A tyrosine in a loop just past the end of a β-strand is the landmark of this site. The target is a YciI family protein from Actinomycetes, possibly just one domain of it.

Target sequence: MTARRMPWDELVQWSRDRNLLAKRLYLVISEPTDGIGPVLDNLEPHVAYQTQLENQGVMFGAGPMADDAEEEWPGDGLFIYRAGSRDEALKLAEADPMHIAGARRFVVRPWLMNEGTVSVRLFYSGGRPEID

Starting minibinder, 63 residues: MRRLGVDIEFDGPDSLTVHISLRREPDVFRVDDDDDDDLFERGKPRILAVVAMVERQFGLDDD

The two are predicted to dock like this:
Amino acid sequence: MTARRMPWDELVQWSRDRNLLAKRLYLVISEPTDGIGPVLDNLEPHVAYQTQLENQGVMFGAGPMADDAEEEWPGDGLFIYRAGSRDEALKLAEADPMHIAGARRFVVRPWLMNEGTVSVRLFYSGGRPEID
Amino acid sequence: MRRLGVDIEFDGPDSLTVHISLRREPDVFRVDDDDDDDLFERGKPRILAVVAMVERQFGLDDD
């Protein structure tokens, strides 16, 4: 008797059948290889790369991650790509100057976004909407 | 075609909040009969624009 398994594509279809969002995304979990120093040294070219991806519509979201105690930034980052496959996401992450320089190492994890909310407050008097 | 859940909350005389559920649900407007219909109608073009923007951002427009 084999252990129970759930193929990824079956879970995706299960999610779609239940009217969940089922948006395929790719997480890049990126951590320093030698403390924050090399990360700081490569931050500007990294941000330029992230801006390029954002302008191309590839960057779903990105930002730094604090340590577990929420006291310091050790240099870690989390990026979320819109990509057609894990292999495409891998190529995008490999091209990041931060990873090329070896200041961070990374892993790519496929992620299925099923739920969430967006709230937008609008003012009749005008002005900038508030997004939450 | 995917659908977002949409709920409208009137926060007072000058504002409303569009709460958008990213699940595929039929559109649901929370518009109470006690709410000011004028406030909803004045806001409707912007509400629809916000919904369309969110649909596009999450890849939910016309598959």

All structures and outcomes here are computed predictions about the interface, not measurements.

That tyrosine is target Y124, and binder L16, L39 and R42 gather around it. The binder's second strand runs along the target strand, with L16, V18 and I20 making backbone hydrogen bonds to target L122, V120 and V118. The binder's helix covers this pairing, while a loop reaches target N19 and E115. Each step is compared with the working design, meaning the best so far, and every swap is in the binder.

Step 1, D11N with S21R, makes predicted binding about the same. Loop residue 11 gives up its salt bridge to target R121, and the new arginine on the pairing strand only grazes target G116. That bridge looks dispensable, but the starting design stays.

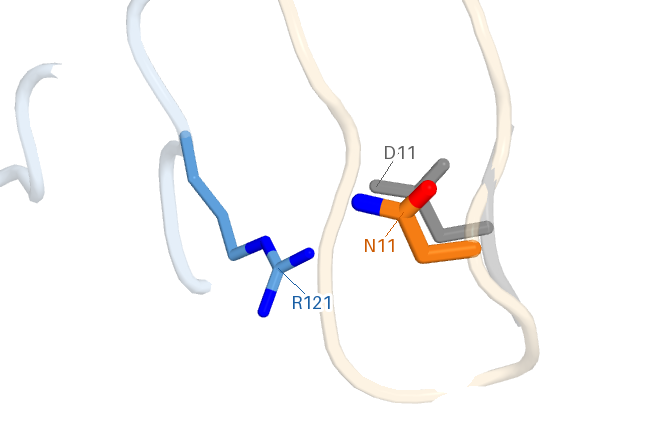
D11N beside target R121, with the old side chain gray, the new one orange and the target blue. Each close-up shows one of several predicted models, with close polar atoms joined by dashes; the description keeps to bonds found in a majority of the models.

With I20T and L22G in step 2, the modelled association deteriorates sharply. Originally, I20 pairs with target V118, and L22 bonds to target G116 while resting against V118. The variant cannot be placed reliably, perhaps because this end of the strand needs hydrophobic support.

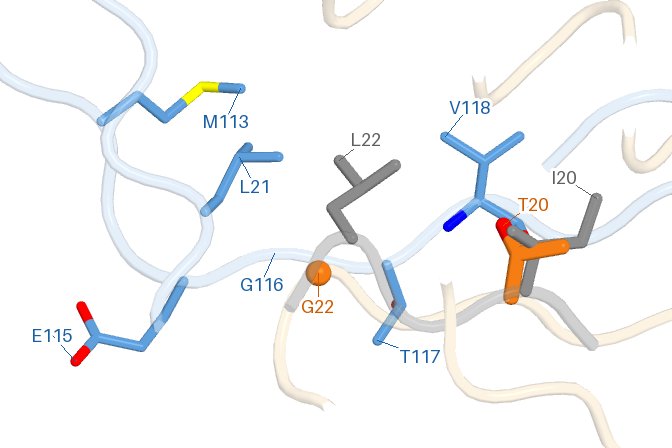
I20T and L22G near target L21, G116 and V118.

Step 3, I20W plus S21N, has lower predicted affinity. The model settles on no dependable arrangement, so there are no new contacts to read. S21 hardly engages the target, which makes crowding by tryptophan a plausible but unproven cause.

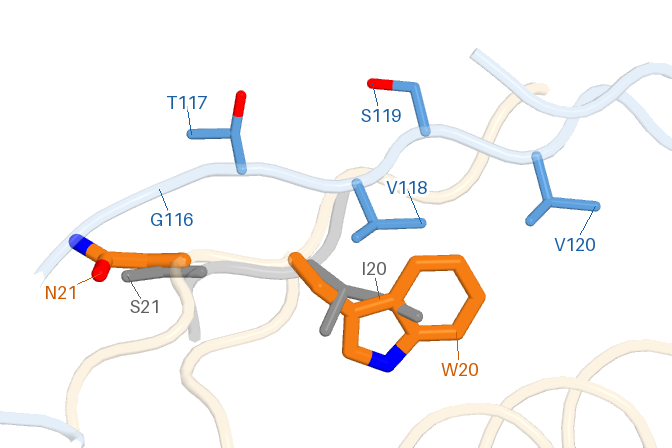
I20W and S21N along target G116 to V120.

In step 4, G43H and D62E make predicted binding stronger. Helix position 43 goes from a glycine that scarcely reaches target Y124 to a histidine lying against it. Residue 62, in the tail, has no lasting contact in either form, so the added ring is the likelier contributor. Both swaps enter the working design.

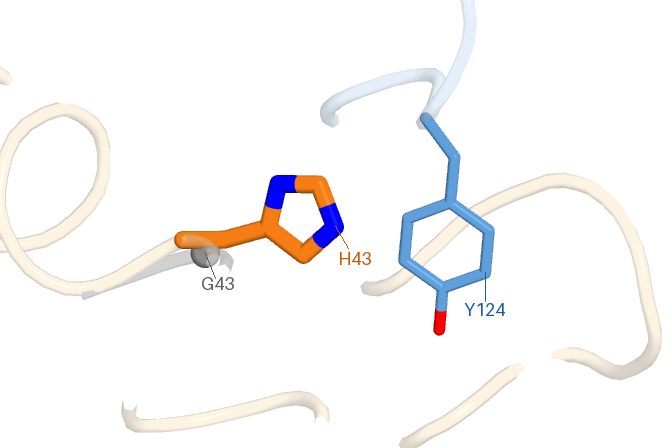
G43H beside target Y124.

With I20G and F58S in step 5, the computed association falls off badly, and no trustworthy pose emerges. In the working design, helix residue F58 sits against a hydrophobic patch of target L21, F60 and M113. Serine would cover that poorly, and glycine may also loosen the pairing strand.

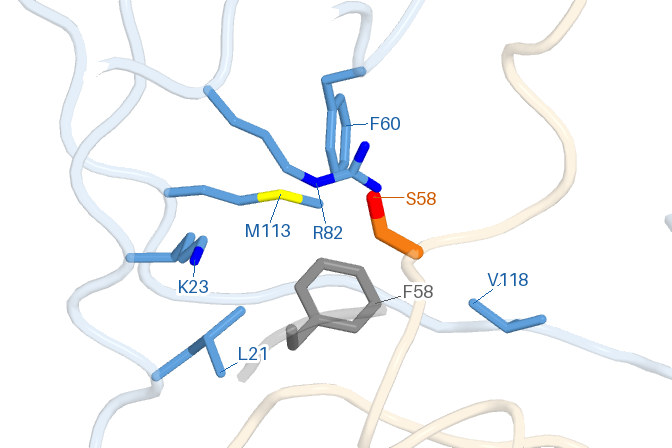
F58S, with the variant laid onto the earlier pose, near target L21, F60 and M113.

Step 6, L16Q plus L39F, has far lower predicted affinity. Both leucines flank target Y124, and L16 also meets target L122. The variant's placement is uncertain, but a polar amide seems ill suited to this greasy cluster, and phenylalanine may crowd it.

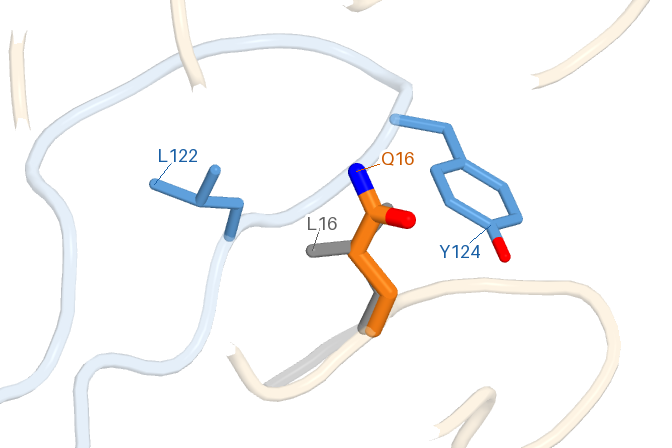
L16Q beside target L122 and Y124.

In step 7, L16I and I47Y make modelled binding weaker. Isoleucine keeps the leucine's contacts with target L122 and Y124, and helix position 47 stays at the fringe of L122. Binder S15 loses its backbone hydrogen bond to Y124, hinting at a small strand shift that either swap could cause.

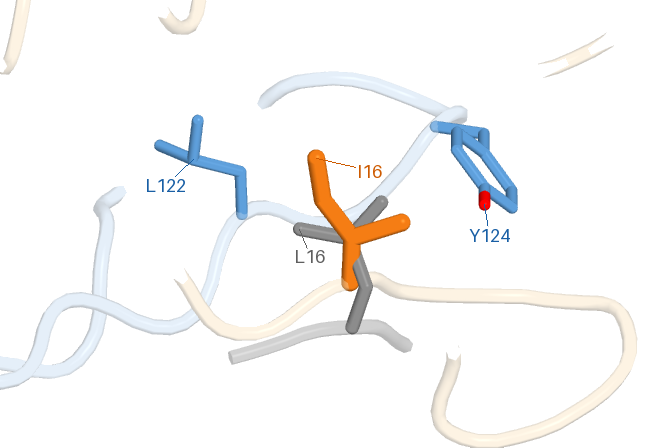
L16I beside target L122 and Y124.

With S21N and H43A in step 8, the predicted association worsens. Residue 21 remains marginal to target G116 and T117, while alanine loses the histidine's hold on target Y124. Read alongside step 4, this suggests that a ring at 43 is useful.

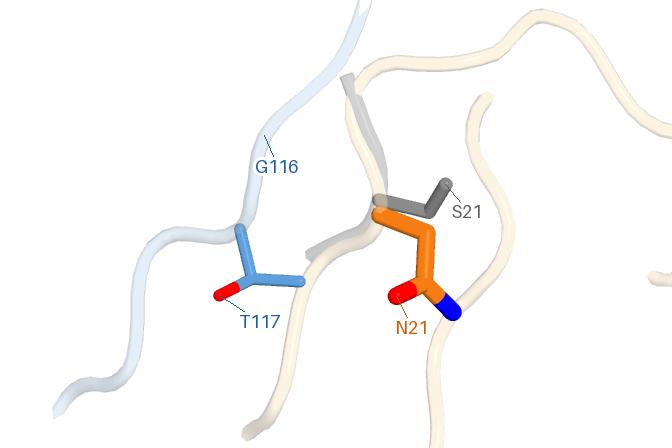
S21N near target G116 and T117.

Step 9, S15D plus R23L, has much lower computed affinity. Beforehand, strand residue S15 hydrogen-bonds to target R121 and nestles against F123, while loop residue R23 forms a salt bridge with target E115. Leucine cannot keep that bridge, and without a credible pose there is no telling whether aspartate reaches R121.

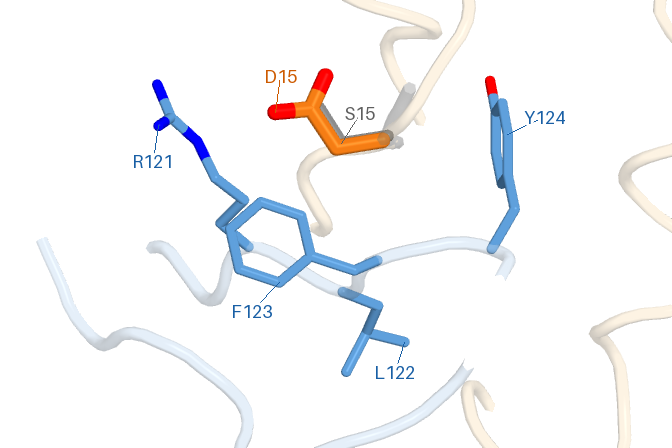
S15D near target R121, F123 and Y124.

In step 10, P13I and L16Y leave predicted binding essentially unchanged. Tyrosine preserves the contacts with target L122 and Y124, and loop position 13 stays peripheral. Binder F10 gains contact with Y124 as L39 loses it, which may be an even trade. Neither swap is kept.

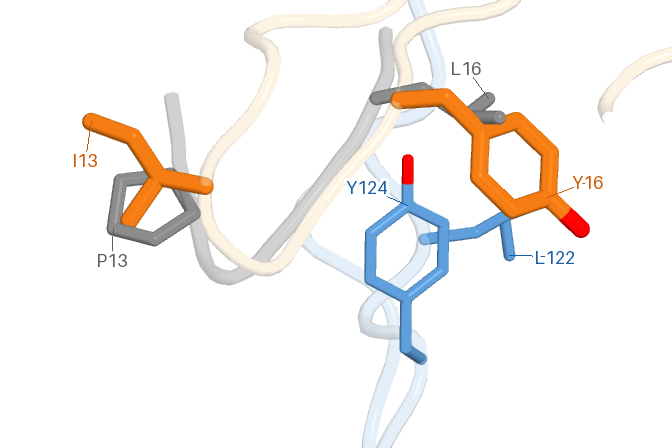
L16Y and P13I near target L122 and Y124.

With D11N and L60V in step 11, the modelled association improves. The salt bridge from residue 11 to target R121 goes again, and the shorter valine in the tail draws back from target L21. These losses don't explain the gain, but both swaps join the working design.

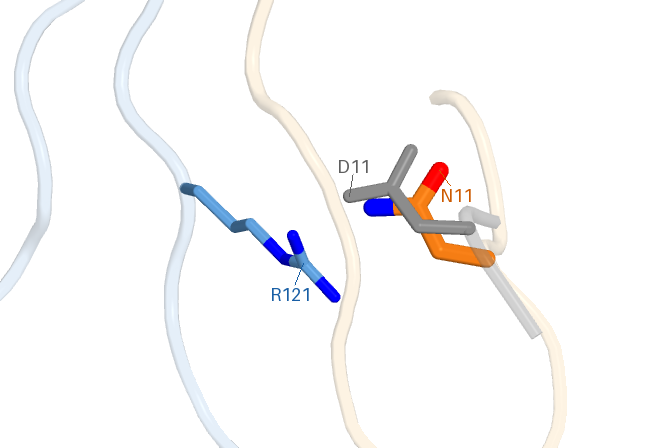
D11N next to target R121.

Step 12, combining H19Q, S21W and L22K, has lower predicted affinity. Tryptophan spreads over target L21 and M113 to T117. However, residue 19 loses its hydrogen bond to target S119, residue 22 its backbone bond to target G116, and R23 its bridge to target E115. The extra surface apparently cannot pay for a frayed pairing.

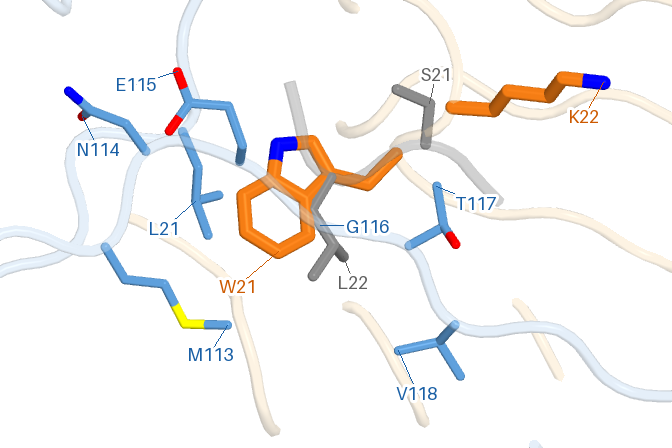
S21W and L22K near target L21 and M113 to V118.

In step 13, S15G, L22M and R23L make computed binding much weaker. Glycine keeps the backbone bond to target Y124 but sheds serine's contacts with R121 and F123. Methionine still pairs with target G116, while leucine forfeits the bridge to target E115. The missing polar side chains are reasonable suspects, though neither is isolated.

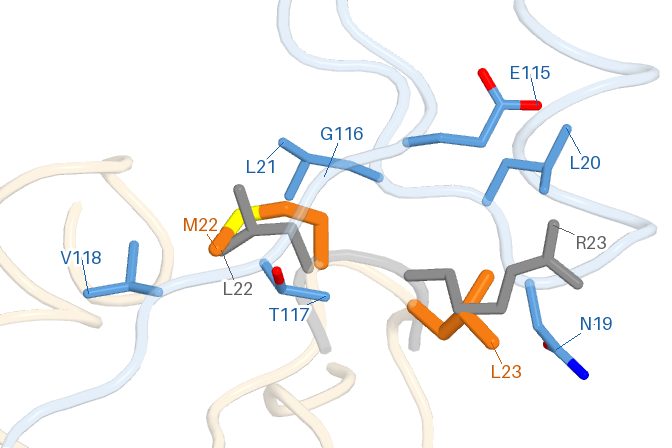
L22M and R23L near target L20, L21, E115 and G116.

With R2L, S21R and F29Q in step 14, the predicted association strengthens. Residue 2, near the N-terminus, lets go of target N19, R21 only skims target G116, and position 29 on the third strand makes no lasting contact either way. Binder R24 gains a hydrogen bond to the backbone of target L20, so the benefit may be indirect. All three swaps carry forward.

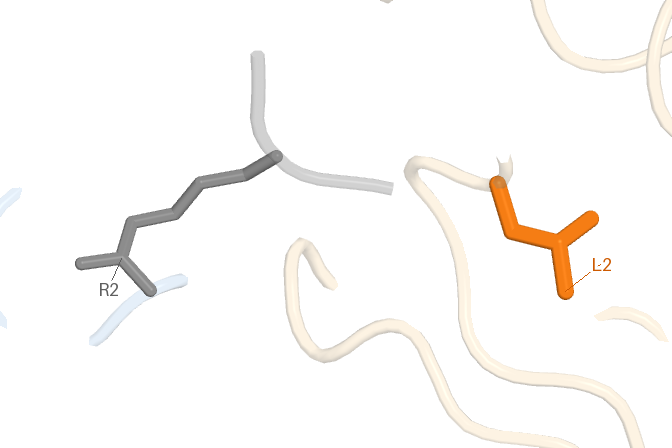
R2L, with the old binder laid onto the new pose and no target residue close enough to draw.

Step 15, H43Y plus V50A, has similar modelled affinity. Tyrosine lies against target Y124 as histidine does, and alanine, further along the helix, still meets target V120. Either ring seems to serve at 43, and the working design is unchanged.

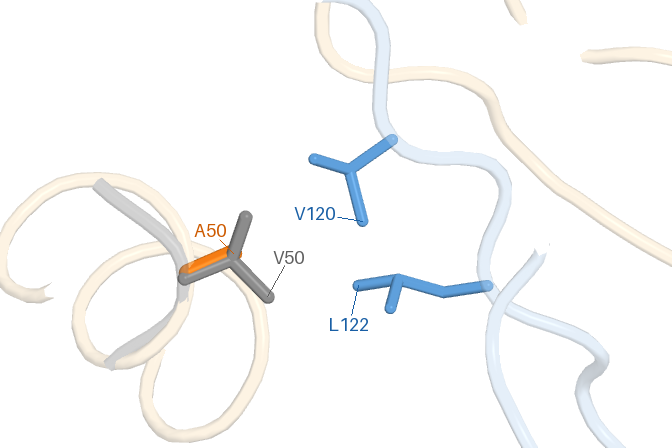
V50A near target V120 and L122.

In step 16, S15W, I20M and R24T make predicted binding far weaker. Methionine adds contact with target V118 and V120, but residue 15 loses its hydrogen bond to target R121, and neighboring D14 loses its salt bridge to the same arginine. Threonine holds target N19 yet no longer reaches the backbone of L20 and L21. The polar losses seem to outweigh the added packing.

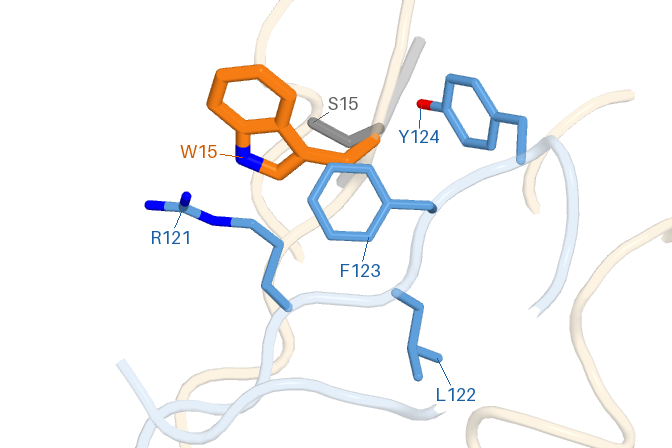
S15W near target R121, F123 and Y124.

With S15V and E25F in step 17, the computed association drops steeply. Valine still touches target F123 but has no hydroxyl for R121, and the bridge from binder D14 vanishes again. Loop residue 25 goes from brushing target R18 and N19 to no stable contact. The recurring loss around R121 points toward the serine, though E25F may contribute.

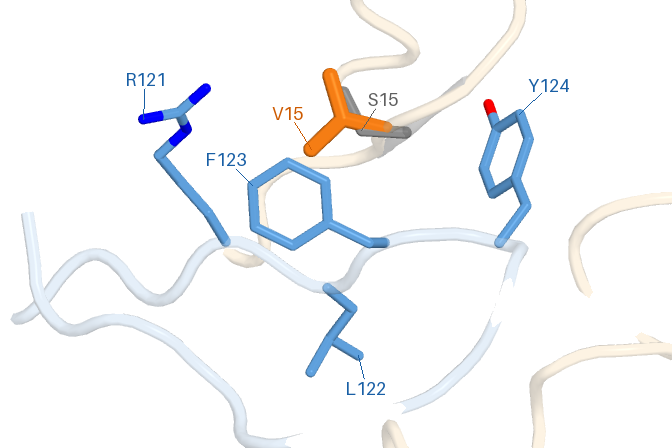
S15V near target R121, F123 and Y124.

The best design overall comes from step 14. It carries R2L, D11N, S21R, F29Q, G43H, L60V and D62E, has a confidently modelled interface, and is predicted to bind far better than the start.

Final sequence: MLRLGVDIEFNGPDSLTVHIRLRREPDVQRVDDDDDDDLFERHKPRILAVVAMVERQFGVDED

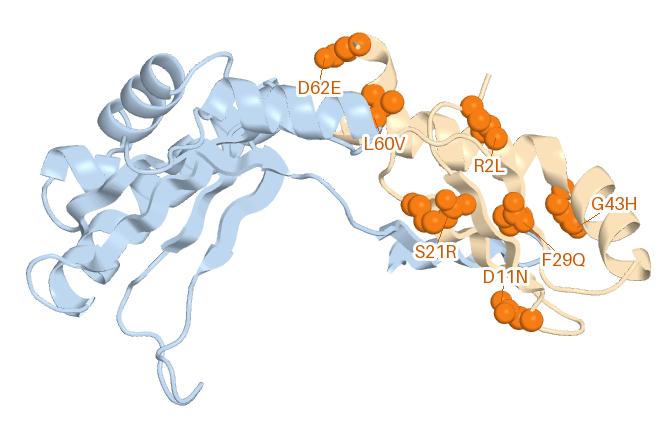
The final complex, with the target pale blue, the binder pale orange and side chains that differ from the start as orange spheres.

The predictions favor a binder that pairs its backbone with target G116 to Y124 through positions 14, 16, 18, 20 and 22. They prefer isoleucine at 20 and leucine at 22, with F58 covering target F60 and M113. Around target Y124, they favor leucine or tyrosine at 16 and a ring, histidine or tyrosine, at 43.

At the ends of the pairing, the models favor specific polar contacts: a small hydroxyl at 15 and an acid at 14 for target R121, an arginine at 23 for target E115, and another at 24 for the backbone of target N19 to L21. They disfavor glycine at 20 or 22, a polar replacement at 58, glutamine at 16, and bulk gained at the expense of hydrogen bonds. Every variant that replaces S15, I20 or L22 is predicted to bind worse, though the swaps always come in groups, so each single-position preference remains an inference.